# Mutating a nanobody against a Streptomyces cupin domain-containing protein

The target is a cupin domain-containing protein from an unclassified Streptomyces.

Target sequence: MLSAEATAGLQAELLATGKIRNGLSITATGPTEITYRRVSLQPSGFTGWHYHPGPVAVVVKSGVLTRMFCDGSSEVSGPGESIIEPAGPEHVHAGCNRGDVPVVLYMVYFIPHGAEHAVATEVPPIWQPSGIPAPTGLETAA

Starting nanobody, numbered sequentially along the chain: DVQLQESGGGLVQAGGSLRLSCAASGSLSSMISVGWWRQAPGKEREFVARITDEGRINLADSVKGRFTISIDSAENTLALQMNRLKPEDTAVYYCFALLYELYWGQGTQVTVSS

Here is the predicted structure of the unmutated complex.
Amino acid sequence: MLSAEATAGLQAELLATGKIRNGLSITATGPTEITYRRVSLQPSGFTGWHYHPGPVAVVVKSGVLTRMFCDGSSEVSGPGESIIEPAGPEHVHAGCNRGDVPVVLYMVYFIPHGAEHAVATEVPPIWQPSGIPAPTGLETAA
Amino acid sequence: DVQLQESGGGLVQAGGSLRLSCAASGSLSSMISVGWWRQAPGKEREFVARITDEGRINLADSVKGRFTISIDSAENTLALQMNRLKPEDTAVYYCFALLYELYWGQGTQVTVSS
Repeated sequence: MLSAEATAGLQAELLATGKIRNGLSITATGPTEITYRRVSLQPSGFTGWHYHPGPVAVVVKSGVLTRMFCDGSSEVSGPGESIIEPAGPEHVHAGCNRGDVPVVLYMVYFIPHGAEHAVATEVPPIWQPSGIPAPTGLETAA
Repeated sequence: DVQLQESGGGLVQAGGSLRLSCAASGSLSSMISVGWWRQAPGKEREFVARITDEGRINLADSVKGRFTISIDSAENTLALQMNRLKPEDTAVYYCFALLYELYWGQGTQVTVSS
């Protein structure tokens, strides 16, 4: 605790706090840019499919974020939860807001110097209407 | 290219249990994600469960509390333990593995009779 005289001229604003249940490890080697961003995703909003060249930490301030992955799975994260998004083109994902209030995120990017914060990709095959071929023997439905 | 082969399917009465296994030609623990999808006759394919290389597990809402997914790294097999089976669980179950693309097994039939 700092005394009032010792902190004269100090102002601080808490932006967001989030929890990670299973520990945290973030590694960045070489020159790295650290970027803070507040993101608001309106109802029915969609981030597009992308990956990050470096790791990203996300705190959900409000609303409920749905994230979708290349294996067809999804994860739901609500207020006070935190997410670590790993780096690399093998970690393509997208976010959407399936609720009726805005999703507000506080994000910290650890991106290699000169790289993009997010690299847009095509829709993964499993999420495309004609993505994964029908398994053998199921084409005669109806 | 990863080769996947499911086993353990069959006919079971409602309320019963089955354990599906998936053997892989490559190391399952080095995949980004491994898991199960299913397709019932006349229905769209449905996500069932997955486990990531960091140990995160996601299950479809329809199977939470009844199904458990696990990897046996020593045997290099993926398992799906299915308990309290319902007729609605009747489907062909497909093992998948994700690396740079999504690889599928040929499927195993699970039939739950009432």

All structures and binding outcomes here are computed predictions, and none has been checked by experiment.

## F96Y/L98N

If we swap in F96Y/L98N, both in CDR3, is the binder predicted to hold the target any differently?

Prediction: Yes, it loses hold. Neither this variant nor the starting design can be placed reliably on the target, so contacts cannot explain the decline. The starting design remains the incumbent, the best design so far.

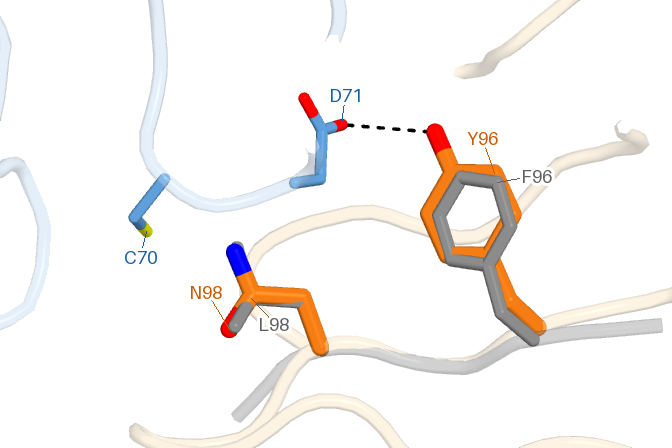
F96Y/L98N with target Cys70 and Asp71, showing old side chains in gray, new ones in orange and target residues in blue. The close-ups each come from a single predicted structure, whose polar contacts are dashed; the description keeps to bonds found in a majority of the models.

## I32V

Does predicted binding get worse or better with I32V in CDR1?

Prediction: Much better, most likely. The binder now has a well-defined position, with its Val32 resting against target Glu90 and His91. Valine is isoleucine shortened by one carbon, which suggests that this spot suits a compact side chain. The variant becomes the incumbent.

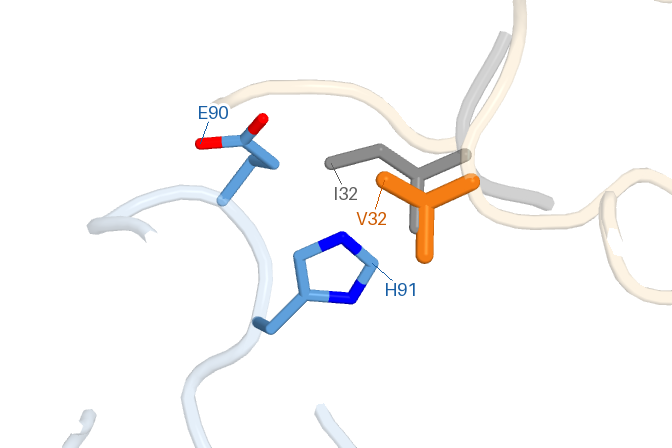
I32V with target Glu90 and His91.

## R50E/F96L

Would R50E/F96L be expected to bind less well than the incumbent?

Prediction: Yes, far less well. In the incumbent, CDR2 Arg50 forms salt bridges with target Asp71 and Glu75 and hydrogen-bonds to target Ser73, while CDR3 Phe96 lies against Asp71. The variant has no dependable placement. A glutamate facing these acids would probably be repelled, although losing the aromatic ring may also matter. Both mutations are dropped.

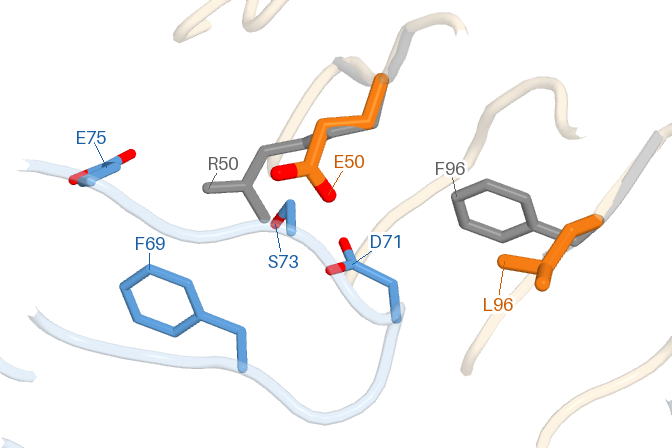
R50E/F96L laid onto the incumbent's pose, with target Phe69, Asp71, Ser73 and Glu75.

## L102S

How does predicted affinity change with L102S in CDR3?

Prediction: It falls steeply. Binder Leu102 sits against target Asp71 and Ile126, and with serine there the binder no longer finds a clear position. A small polar side chain probably cannot replace leucine's nonpolar surface. The incumbent stands.

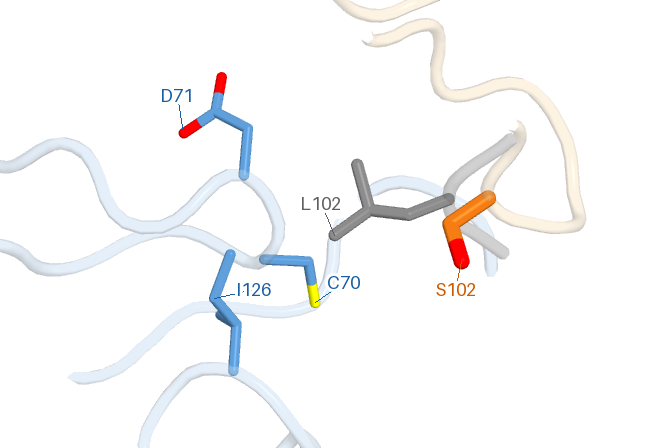
L102S laid onto the incumbent's pose, with target Cys70, Asp71 and Ile126.

## N58V/L102M

In which direction does N58V/L102M push modelled binding?

Prediction: Upward. In CDR2, Asn58 lies against target Glu75, whereas Val58 only grazes target Ser73, Ser74 and Glu75. Binder Met102 keeps leucine's contact with target Asp71 but not with Ile126. These sparser contacts do not explain the gain, and neither mutation can be credited alone. Both are carried forward.

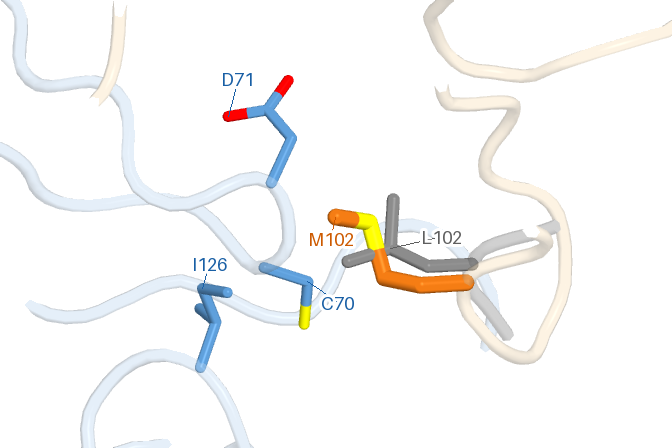
L102M with target Cys70, Asp71 and Ile126.

## D53S/L98Y

With D53S/L98Y swapped in, does the binder's predicted grip change?

Prediction: Yes, it holds on better. CDR2 position 53 makes no lasting contact as either residue. In CDR3, Leu98 touches target Cys70 and Asp71; Tyr98 keeps the Cys70 contact and hydrogen-bonds to the backbone of target Glu90. Binder Leu99 also settles against Glu90.

Tyrosine's reach and hydroxyl plausibly help it span two target loops, though D53S may contribute. Both mutations join the incumbent.

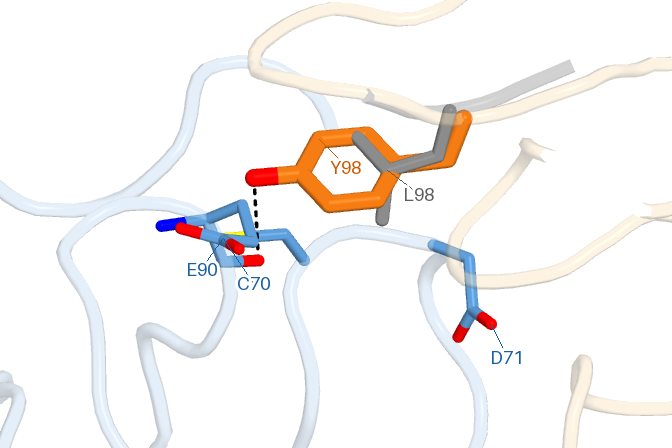
L98Y with target Cys70, Asp71 and Glu90.

## L99K

Is binding expected to get worse or better with L99K in CDR3?

Prediction: Most likely neither. Binder Leu99 rests on target Glu90, while Lys99 only brushes it and forms no salt bridge despite the opposite charge. The leucine contact therefore seems dispensable. With nothing gained, the incumbent keeps Leu99.

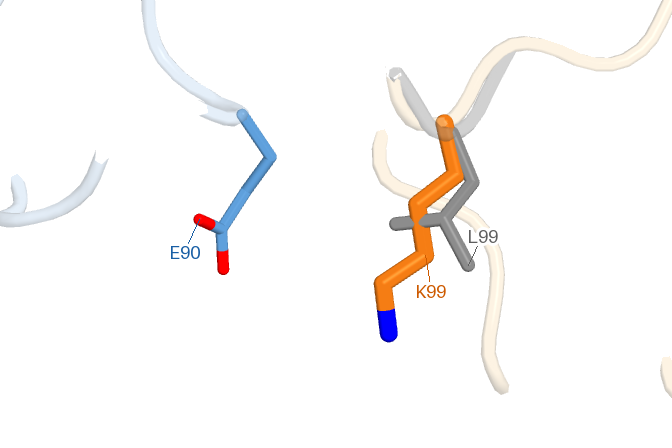
L99K with target Glu90.

## S33Y/R50K

Is S33Y/R50K predicted to bind less well than the incumbent?

Prediction: Yes, much less well. CDR1 Ser33 hydrogen-bonds to target Asp71, and Tyr33 trades that bond for packing against target Phe69 and Asp71. Binder Lys50 retains arginine's salt bridges and hydrogen bond but no longer packs against target Ser73.

Elsewhere, framework Trp37 and Trp104 part from target Ile126, and binder Tyr98 loses its bond to the target's Glu90 backbone. The bulky tyrosine may shift the whole binder, but its effect cannot be separated from the lysine's. Neither is kept.

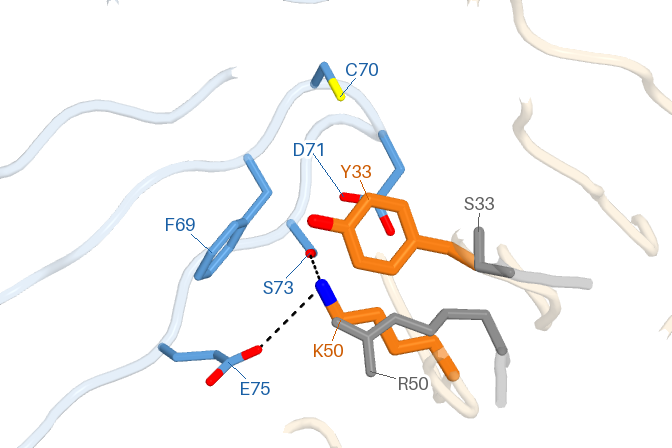
S33Y/R50K with target Phe69, Cys70, Asp71, Ser73 and Glu75.

## V32Y/R56Y

What happens to predicted affinity with V32Y/R56Y?

Prediction: It falls sharply. Binder Val32 touches target Glu90 and His91, but Tyr32 touches only His91. In CDR2, Arg56 forms a salt bridge with target Glu75 while lying near the like-charged target Arg67; Tyr56 instead leans on target Asn22. An oversized ring at position 32 is a plausible cause, though the change at 56 may share the blame. The incumbent is unchanged.

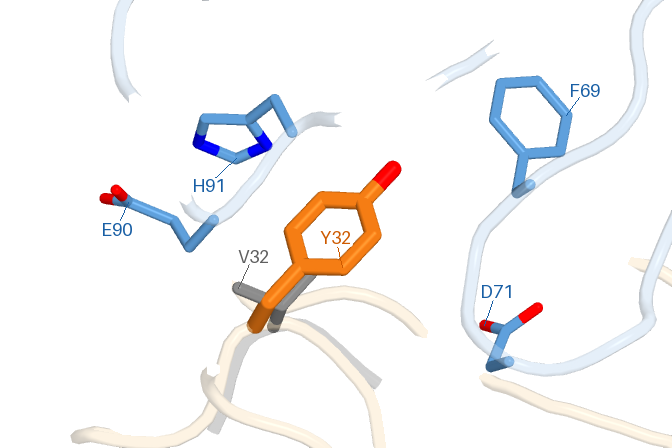
V32Y with target Phe69, Asp71, Glu90 and His91.

## V58I/L99N

Which way does V58I/L99N move computed binding?

Prediction: Far downward. The incumbent's Val58 lies against target Glu75, and Ile58 also reaches target Phe69 and Ser73. Binder Asn99 only skims target Glu90, where leucine sat firmly. Binder Tyr98 gains contact with target Asp71, but binder Arg50 loses its packing against Ser73 and its salt bridge to Glu75.

The larger isoleucine may crowd Arg50, so that new packing costs a more valuable interaction, although L99N could also hurt. Both mutations are discarded.

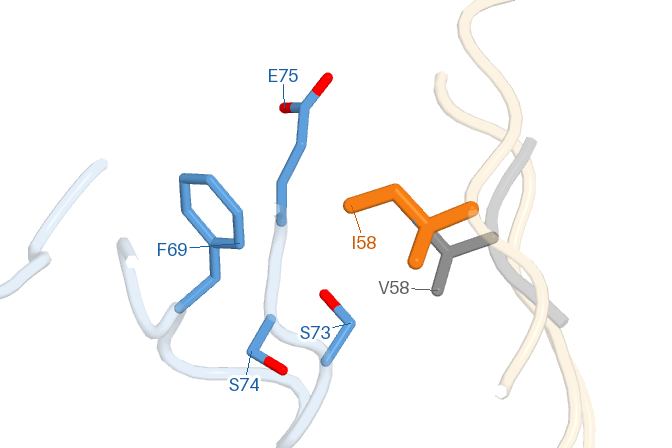
V58I with target Phe69, Ser73, Ser74 and Glu75.

## R50T/V58N

If we introduce R50T/V58N, does the modelled hold on the target change?

Prediction: Yes, it loosens. Binder Thr50 hydrogen-bonds to target Asp71 but gives up arginine's salt bridges and its contacts with target Ser73. Binder Asn58 touches target Glu75, as valine does, and adds a hydrogen bond to it. Neutral hydrogen bonds seem a poor substitute for a positive charge on this acidic patch, though the two mutations are not separated. The incumbent stays.

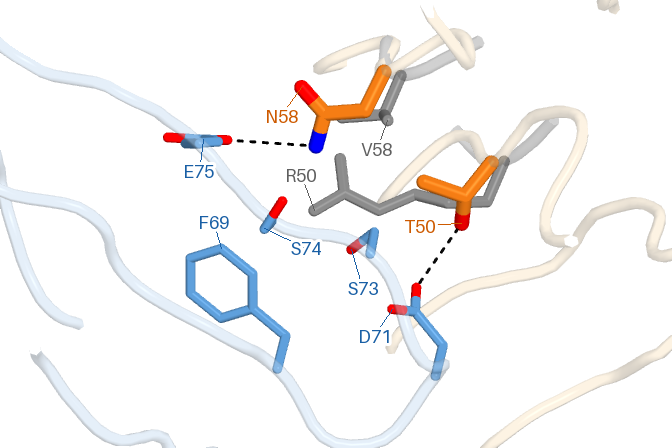
R50T/V58N with target Phe69, Asp71, Ser73, Ser74 and Glu75.

## Y98W/Y100F

Does Y98W/Y100F in CDR3 make predicted binding worse or better?

Prediction: Worse, most likely. Binder Trp98 keeps contact with target Cys70 and adds Asp71, but lacks tyrosine's hydrogen bond to the target's Glu90 backbone. Binder Phe100 lies against target Pro89 and Glu90 just as Tyr100 does. The missing bond is the likeliest explanation, although removing the hydroxyl at position 100 may count too. Both tyrosines are retained.

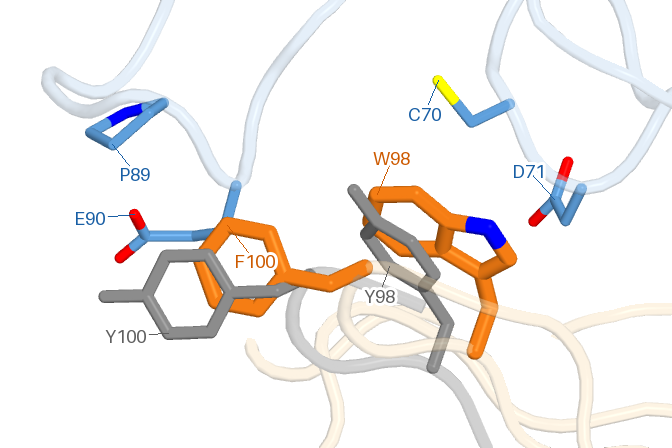
Y98W/Y100F with target Cys70, Asp71, Pro89 and Glu90.

## V32I/Y98L

Would V32I/Y98L be expected to bind less well than the incumbent?

Prediction: Yes, less well. Binder Ile32 touches target Glu90 and His91, like valine. Binder Leu98 still meets target Cys70, but its side chain cannot hydrogen-bond to the Glu90 backbone. Binder Leu99 comes away from Glu90 and binder Tyr100 from target Pro89, while framework Arg45 gains a hydrogen bond to the target's Ile126 backbone.

Tyr98 may help seat its CDR3 neighbors, though extra bulk at position 32 could also disturb them. Neither reversion is kept.

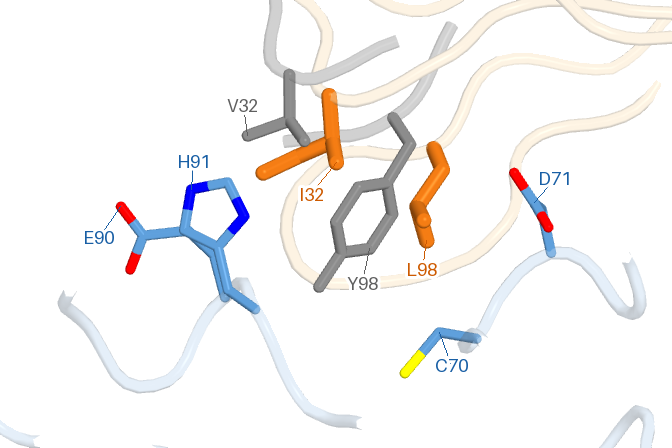
V32I/Y98L with target Cys70, Asp71, Glu90 and His91.

## V32E/Y100M

What change in predicted affinity follows from V32E/Y100M?

Prediction: A large fall. Binder Glu32 touches and hydrogen-bonds to target His91 but lacks valine's contact with target Glu90. Binder Met100 preserves tyrosine's contacts with target Pro89 and Glu90, while binder Tyr98 loses its bond to the Glu90 backbone. Repulsion between the two glutamates is a reasonable inference, though Y100M is not tested alone. The incumbent remains.

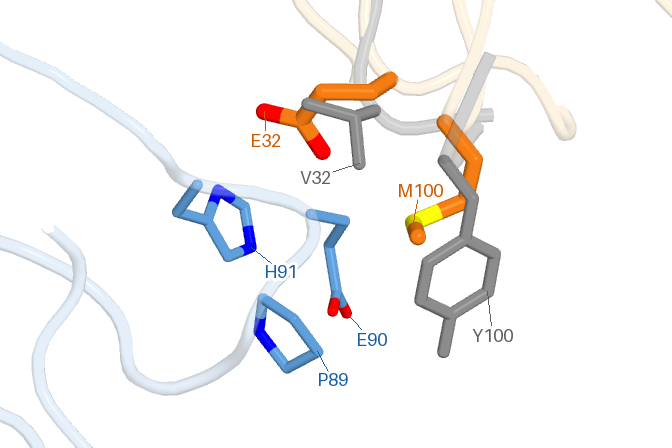
V32E/Y100M with target Pro89, Glu90 and His91.

## R56I

In which direction does R56I in CDR2 push predicted binding?

Prediction: Nowhere; it stays about level. Binder Ile56 makes only glancing contact with target Asn22 and Glu75. Removing arginine ends both the salt bridge to Glu75 and the unfavorable approach to target Arg67, and these effects may roughly cancel. The incumbent keeps Arg56.

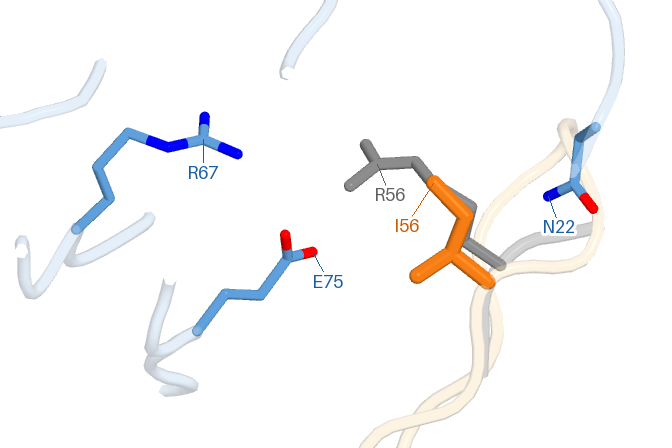
R56I with target Asn22, Arg67 and Glu75.

## I32V/D53S/N58V/L98Y/L102M

The best design overall carries these five mutations: DVQLQESGGGLVQAGGSLRLSCAASGSLSSMVSVGWWRQAPGKEREFVARITSEGRIVLADSVKGRFTISIDSAENTLALQMNRLKPEDTAVYYCFAYLYEMYWGQGTQVTVSS

It is predicted to bind far better than the starting nanobody, and its interface is modelled with confidence.

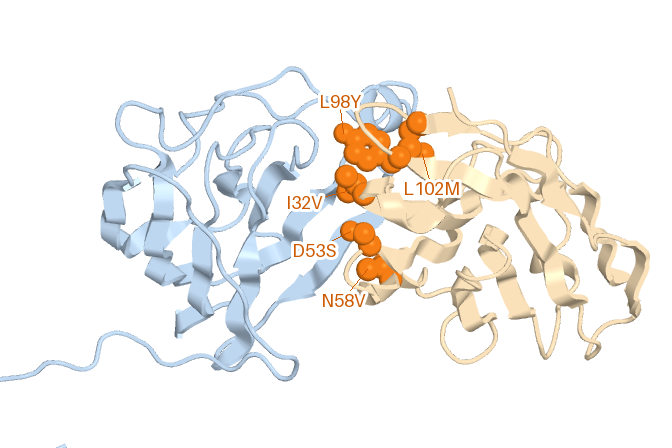
The final complex, with the target in pale blue, the binder in pale orange and the side chains that differ from the start as orange spheres.

## What this target wants from a binder

The predictions favor a binder that engages both the target's acidic stretch from Cys70 to Glu75 and its Pro89 to His91 loop. On the acidic stretch, they favor arginine at binder position 50, long enough to bridge Asp71 and Glu75, together with a small hydrogen-bonding Ser33 and a compact Val58. The evidence for these three comes from paired mutations. Position 102 appears to need a sizeable nonpolar side chain such as leucine or methionine. Binder Trp37, Phe47, Phe96 and Trp104 supply aromatic packing along this stretch and against target Ile126.

At the loop, the clearest preference is for a small nonpolar valine at binder position 32. Tyrosine is favored at 98, probably for its hydrogen bond to the target's Glu90 backbone, with binder Tyr100 alongside against target Pro89 and Glu90. Binder positions 56 and 99 look more forgiving, accepting isoleucine and lysine respectively.

The predictions argue against serine at binder position 102 and, less certainly because the mutations come in pairs, against acidic residues at 32 or 50 and extra bulk at 32, 33 or 58. Added contacts appear to be a poor trade when they cost the binder an Arg50 salt bridge or the Tyr98 hydrogen bond.